The target is a peptidase propeptide and YPEB domain-containing protein from Roseibium suaedae, or possibly one domain of it. Its binding site combines a charged helix near the N terminus, a second helix with a hydrophobic patch, and the edge of a β-sheet.

Target sequence: MQMAKADDDDHERARRAVETEQVRPLAEILAKVRPSLPGRIIGTEFEEDDGRYIYEFKVISPNGRLRELHVDATSGEILSEEDD

The starting design was an 80-residue minibinder: SPPFRDIGINLRMEDGLIKVDVKISVNGEVIDESSRSFRTVDEAVAHIRRVIEGRGASVFLTNNDLRLAELHERVVELIL

Folding the sequences together gives this model.
């Protein structure tokens, strides 16, 4: 049962969370956060941890540093930003 | 009430080619599933645009391969 692609599991969890109104769709999250992001979004993942849903974005800043942004998928609030 | 439609898009590199995995679902039932290979970002974008346009679906996107940064950015623009 561990042979499923991680992306398939991520998409199914995200779909179910949106369908049950537990999270906002990716498009809404992107519209909310993109204007304030410190760079360009070049990677996206969806995580579930202890019942909390998080969109993870890889962002490359104008100075070329790669950072990982964690966004609460329910509220659209930026939770953290880390060097990647 | 209208059906809930979603499109899952995963981007990856395989054998030197861009791979785009697409899964289309309606009310949680997968109605289409494909994997397509492309040599260029432009070709991949054109394919994804055709997959997304006109469907009124919630789009889910994943990519964790930095070699696909340009493609990912262009797909984000399609979703917005």
């Amino acid at each position: 049962m561990q042979m499923a692609k991680a992306d398939d599991d991520d998409h199914e969890r995200a779909r179910r969370a949106v369908e049950t109104e537990q999270v906002r769709p990716l498009a809404e999250i992107l519209a909310k956060v993109r204007p304030s992001l410190p760079g360009r979004i070049i990677g996206t993942e969806f995580e579930e941890d202890d019942g909390r849903y998080i969109y993870e974005f890889k962002v490359i800043s104008p100075n070329g540093r790669l950072r990982e942004l964690h966004v609460d998928a329910t509220s659209g609030e930026i939770l953290s930003e880390e060097d990647d | 009430s209208p059906p809930f439609r979603d499109i899952g898009i995963n981007l990856r590199m395989e054998d030197g080619l861009i791979k785009v995995d697409v899964k289309i679902s309606v009310n949680g039932e997968v109605i289409d599933e494909s994997s397509r290979s492309f040599r260029t970002v432009d070709e991949a974008v054109a394919h994804i645009r055709r997959v997304i346009e006109g469907r009124g679906a919630s789009v889910f996107l994943t990519n964790n391969d930095l070699r696909l940064a340009e493609l990912h950015e262009r797909v984000v623009e399609l979703i917005l």

Each mutant was made from, and compared with, the best design so far, called the parent. All structures and effects described here were computed, and none was confirmed by experiment.

## Mutant 1: T62→R

T62→R, in the binder's fourth strand, yielded a tighter predicted binder and became the parent. Threonine had hydrogen-bonded to target H11, whereas arginine lay against target D7 and formed a salt bridge with it. A long, positive side chain plausibly suited this acidic stretch of helix.

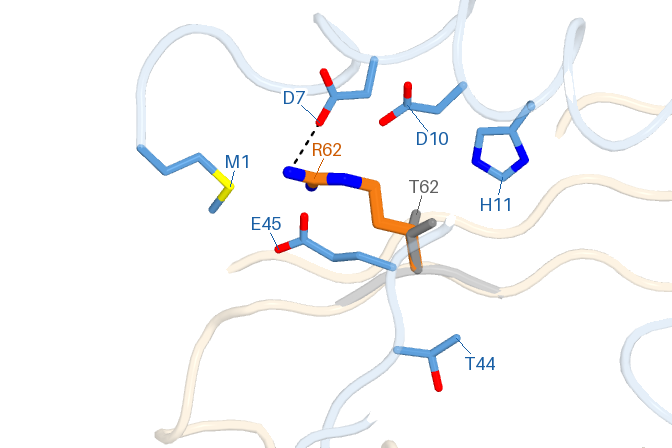
T62→R near target D7, D10 and H11, with the old side chain gray, the new one orange and target residues blue. In every panel, a dashed line is a polar contact in that particular model; only those that persist from model to model count as bonds in the text.

## Mutant 2: K23→R

With K23→R engineered into its second strand, the binder was predicted to be an essentially unchanged partner, so lysine stayed. Both side chains made a salt bridge with target D8, and arginine apparently had nothing to add.

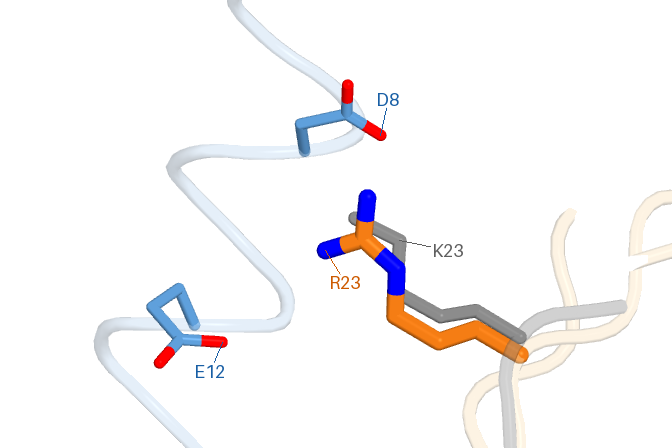
K23→R beside target D8 and E12.

## Mutant 3: E73→S

Carrying E73→S in its second helix, the binder was about level with the parent in predicted binding, and the replacement was dropped. Glutamate had rested against target R40 in a salt bridge, while serine hydrogen-bonded to it. Gains elsewhere, including a salt bridge from binder R62 to target D10, may have offset the lost charge pair.

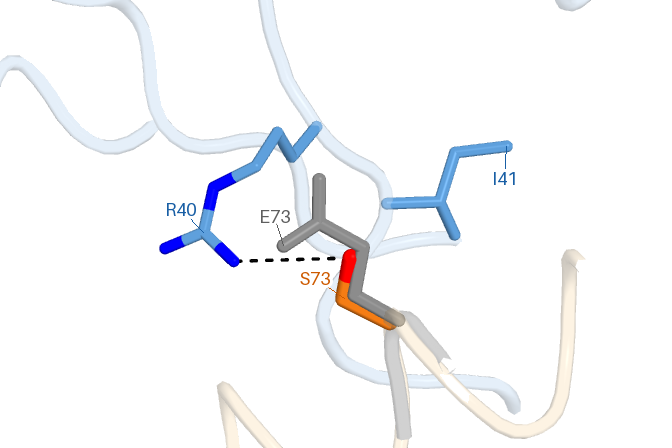
E73→S beside target R40 and I41.

## Mutant 4: L80→Y

L80→Y, at the binder's C terminus, yielded a far looser predicted binder and was discarded. Tyrosine touched the same target residues as leucine, namely L30, A31 and R34, so the contacts alone did not explain the loss. The patch may accommodate a branched aliphatic group better than a broad ring with a polar tip.

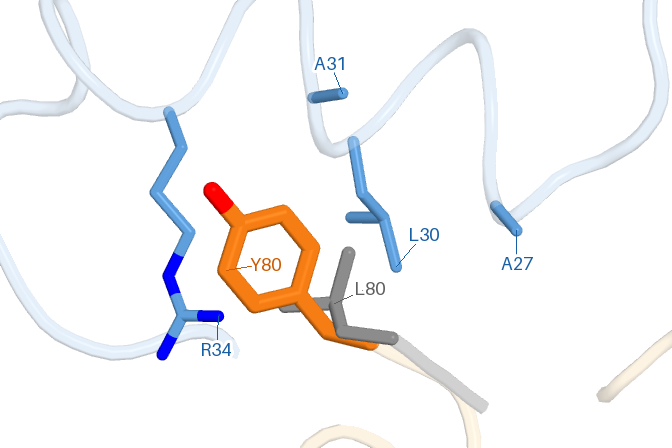
L80→Y among target A27, L30, A31 and R34.

## Mutant 5: N27→H and E77→Q

With N27→H in a loop and E77→Q in the second helix, the binder was modelled as a much looser partner, and neither was kept. N27 had only grazed target R15 and E19, and histidine found no lasting contact. E77 had formed a salt bridge with target R34, which neutral glutamine merely brushed. Losing that charge pair is a likely cause, but the replacements were not tested separately.

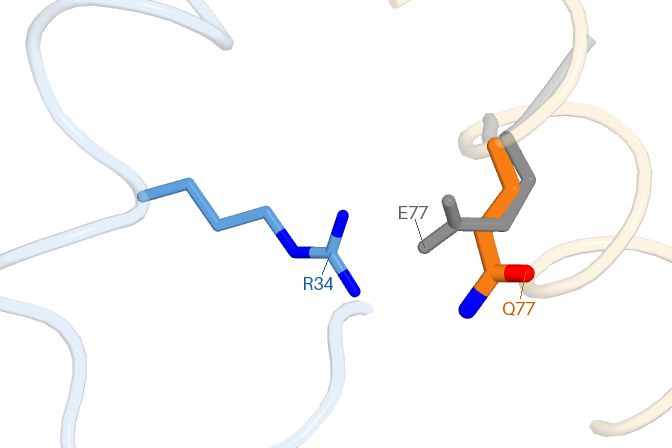
E77→Q facing target R34.

## Mutant 6: F60→I and N64→P

Carrying F60→I in the fourth strand and N64→P in the following loop, the binder was severely impaired in predicted binding, so the parent stood. F60 had nestled against target H11, A14, R15 and V18, and N64 had hydrogen-bonded to target E45. The mutant could not be placed reliably on the target, leaving its contacts unknown. Removing the ring could have hurt, as could a rigid proline beside binder N63, whose backbone paired with target T44.

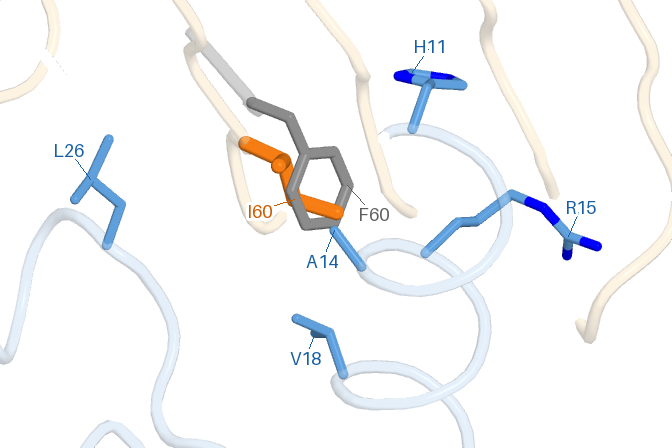
F60→I near target H11, A14, R15 and V18.

## Mutant 7: S25→Y

S25→Y, in the second strand, gave a binder expected to hold the target more tightly, and it was carried forward. Serine had scarcely reached target R15, but tyrosine lay against it, probably offering the arginine a broad surface to rest on. Elsewhere, the backbone of binder I9 gained a hydrogen bond to target H11 and binder R62 bridged to target D10, while binder F4 left target V18 and E19.

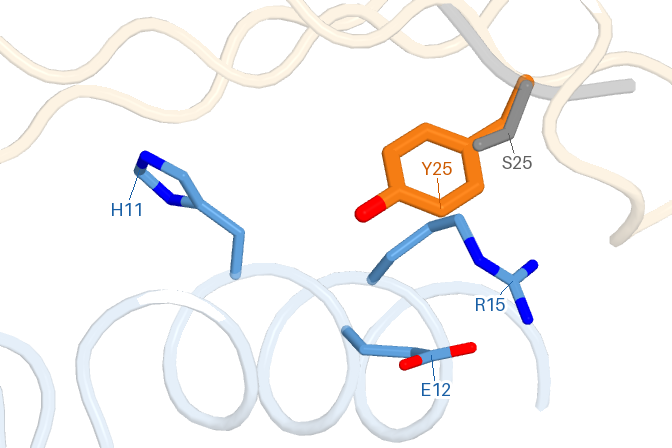
S25→Y beside target H11, E12 and R15.

## Mutant 8: V59→A and R62→M

Once V59→A and R62→M were built into the fourth strand, the binder was predicted to be a far looser partner, and both were rejected. Valine and alanine alike only skimmed target L26. Methionine touched target D10, H11, T44, E45 and F46 but lacked arginine's salt bridge to D10. The cost may have come from the lost charge, from alanine supporting the binder's strand less well, or from both.

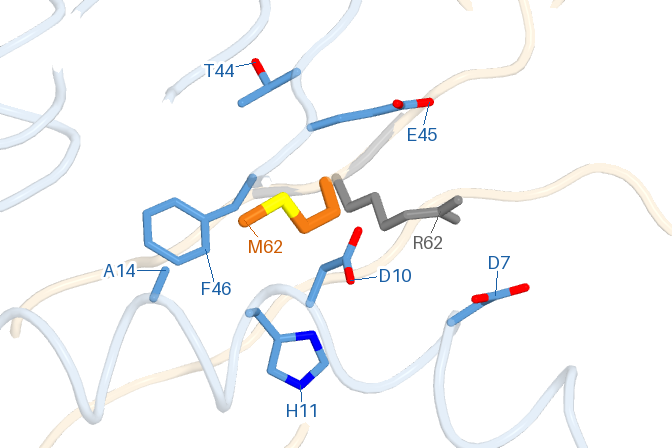
R62→M among target D10, H11, T44, E45 and F46.

## Mutant 9: R62→T

Carrying the reversion R62→T, the binder was weaker than the parent in predicted binding, so arginine stayed. The salt bridge to target D10 gave way to the original hydrogen bond with target H11. This agreed with the first mutant and suggested that, in these backgrounds, pairing with the acidic patch was worth more.

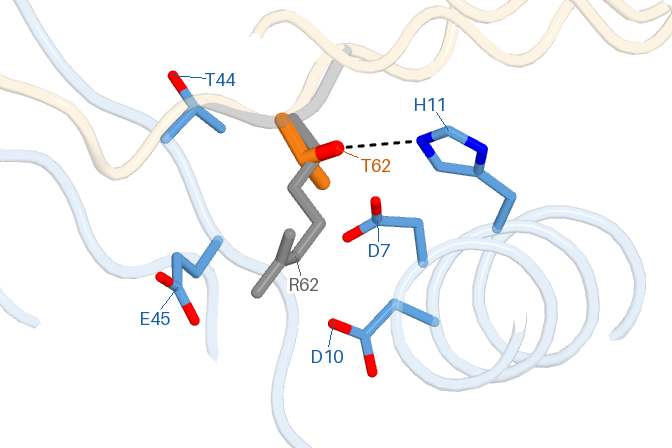
R62→T near target D7, D10 and H11.

## Mutant 10: K23→R

K23→R, now applied to the parent with Y25 and R62, yielded an equivalent predicted binder and was not adopted. This time arginine made no stable target contact, where lysine had bridged to target D8. That salt bridge therefore seemed to contribute little.

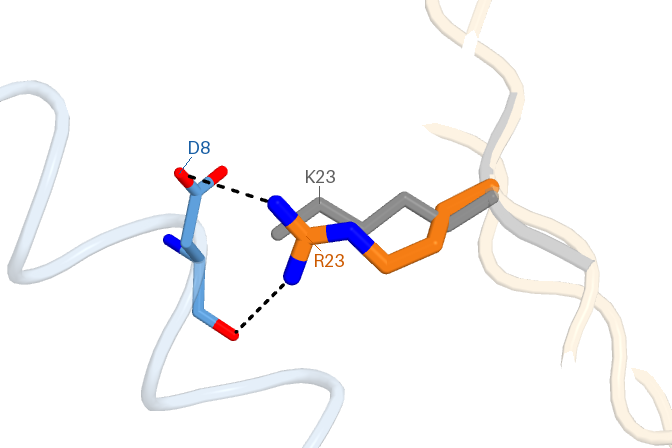
K23→R near target D8.

## Mutant 11: F60→L

With F60→L alone, the target was expected to find the binder a looser partner, and phenylalanine was retained. Leucine still met target H11, A14 and R15 but no longer reached V18. Being hydrophobic was apparently not enough here, and the larger, flat ring probably filled the space beside the helix better.

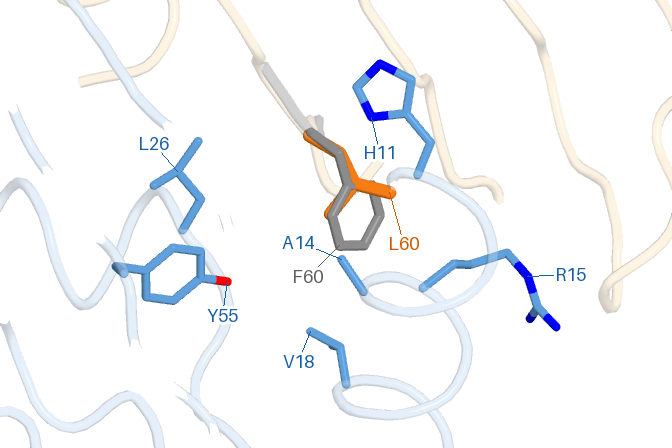
F60→L near target H11, A14, R15 and V18.

## Mutant 12: D6→W

Carrying D6→W in its first strand, the binder improved in predicted binding and became the parent. Aspartate had touched only target R15, whereas tryptophan spread across A14, R15 and V18. Binder F4 returned to target V18 and E19, and binder Y25 hydrogen-bonded to target E12, although binder F60 gave up target R15 and V18. Covering the helix's nonpolar surface with a large ring likely drove the gain.

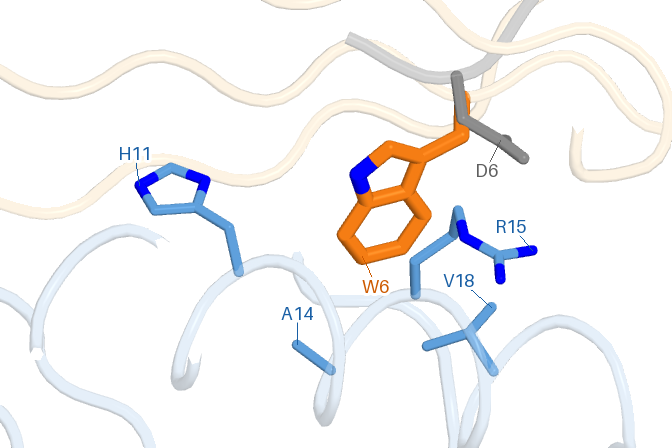
D6→W beside target A14, R15 and V18.

## Mutant 13: I79→W

I79→W, at the end of the second helix, yielded a looser binder in the prediction and was set aside. Isoleucine had sat on target A27, while tryptophan contacted L26 and L30 instead. Binder E77 lost its salt bridge to target R34, and binder L80 lost target L30, suggesting that the bulky ring disturbed its neighbors.

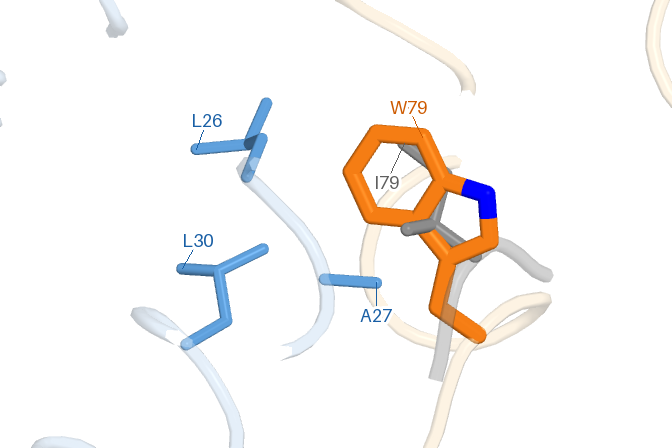
I79→W near target L26, A27 and L30.

## Mutant 14: I79→V

With I79→V engineered in, the binder was computed to be much the same partner, and isoleucine remained. Valine preserved the contact with target A27, so a smaller branched side chain seemed sufficient.

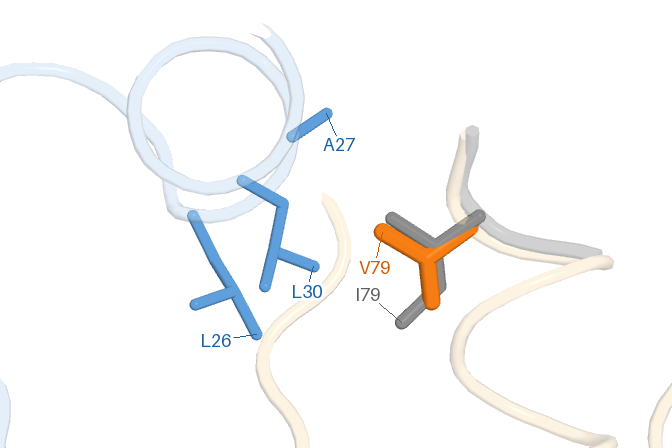
I79→V near target L26, A27 and L30.

## Mutant 15: E33→V

Carrying E33→V in its third strand, the binder was effectively unchanged in predicted binding, and the parent stood. Neither side chain held a persistent contact with the target, which probably explains why removing a charge mattered so little.

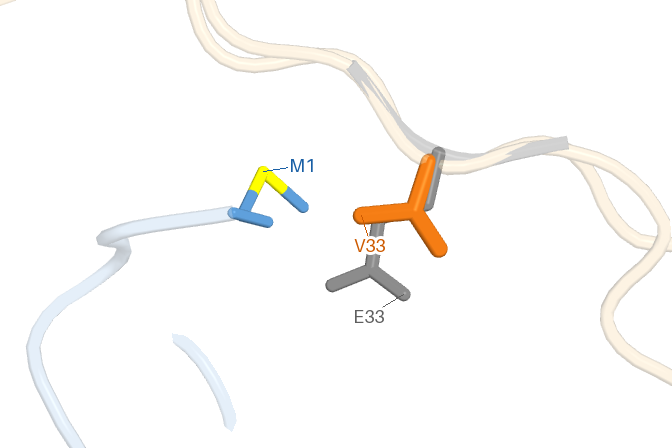
E33→V shown with target M1.

## Mutant 16: F60→L and N64→D

F60→L and N64→D together yielded a far looser predicted binder, and neither was kept. In this parent, F60 touched target H11 and A14 on the helix and F46 and Y55 on the sheet. Leucine reached only the helix, at H11, A14 and R15. Aspartate exchanged asparagine's hydrogen bond to target E45 for a close approach of two negative charges. F60→L alone had cost less, hinting that repulsion added to the damage, though that comparison involved a different parent.

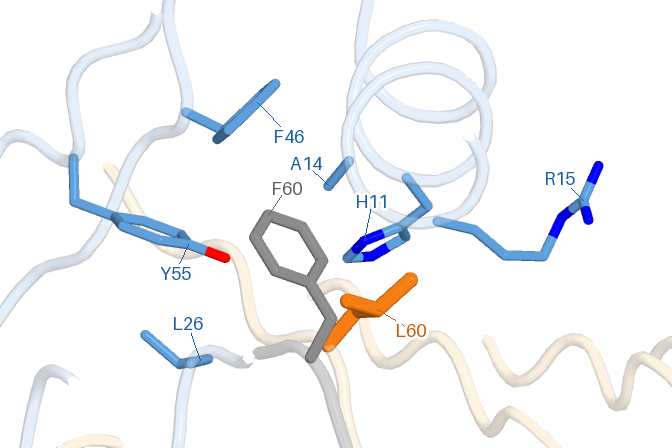
F60→L among target H11, A14, R15, F46 and Y55.

## Mutant 17: N10→Q and R62→T

With N10→Q in the first strand and R62→T in the fourth, the binder was predicted to be a tighter partner, and both were carried forward. In the parent, N10 hardly reached target D7 and H11. The longer glutamine lay against D7 and hydrogen-bonded to it. Threonine surrendered arginine's salt bridges to target D7, D10 and E45 for a hydrogen bond and close contact with H11, and binder F60 picked up target L26.

R62→T alone had been unfavorable, so glutamine may have taken over arginine's job at the acidic patch. However, N10→Q was never tested alone, and the parent had since acquired W6, so the credit could not be divided.

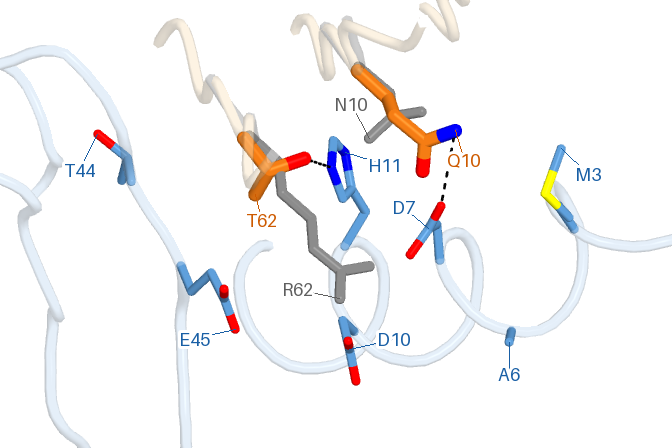
N10→Q and R62→T near target D7, D10, H11 and E45.

## Mutant 18: H72→Y

Carrying H72→Y in its second helix, the binder roughly matched the parent in predicted binding, and histidine stayed. Histidine had hydrogen-bonded to the backbone of target I41, G43 and T44. Tyrosine lost those bonds but still lay along the strand and kept a hydrogen bond to T44, suggesting that either polar ring could serve.

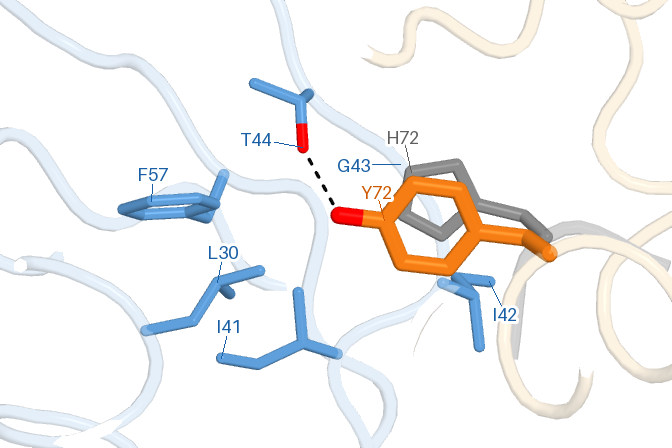
H72→Y along target I41, I42, G43 and T44.

## What this target wants

The best design was mutant 17, which carried D6→W, N10→Q and S25→Y, with position 62 back at threonine. It was predicted to bind far better than the starting design, and its interface was modelled with confidence.

Final sequence: SPPFRWIGIQLRMEDGLIKVDVKIYVNGEVIDESSRSFRTVDEAVAHIRRVIEGRGASVFLTNNDLRLAELHERVVELIL

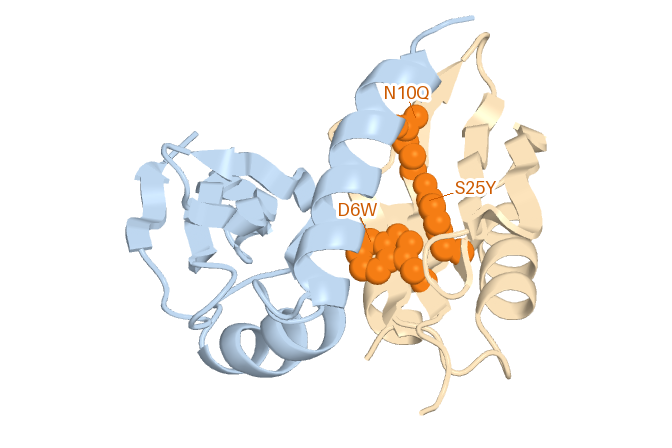
The final complex, with the target pale blue, the binder pale orange and the side chains that differ from the start as orange spheres.

The predictions favor aromatic side chains against the target's first helix: binder W6 over target A14, R15 and V18, binder Y25 on target R15, and binder F60 between helix and sheet. At the acidic patch around target D7, they favor a long polar or positive partner, either binder R62 or, better in the background tested, Q10 together with T62.

Along the sheet edge, the favored design kept binder N63 paired with the backbone of target T44, a polar ring at binder position 72, and neutral binder N64 beside target E45. On the target's second helix, the predictions favor aliphatic residues at binder positions 79 and 80, and probably an acid at 77 facing target R34. Binder positions 23, 33 and 73 tolerated the replacements tried.

The predictions argue against large rings at binder positions 79 and 80 and against shrinking F60. Proline or aspartate at 64, methionine at 62 and glutamine at 77 also look risky, though each was seen only alongside another replacement.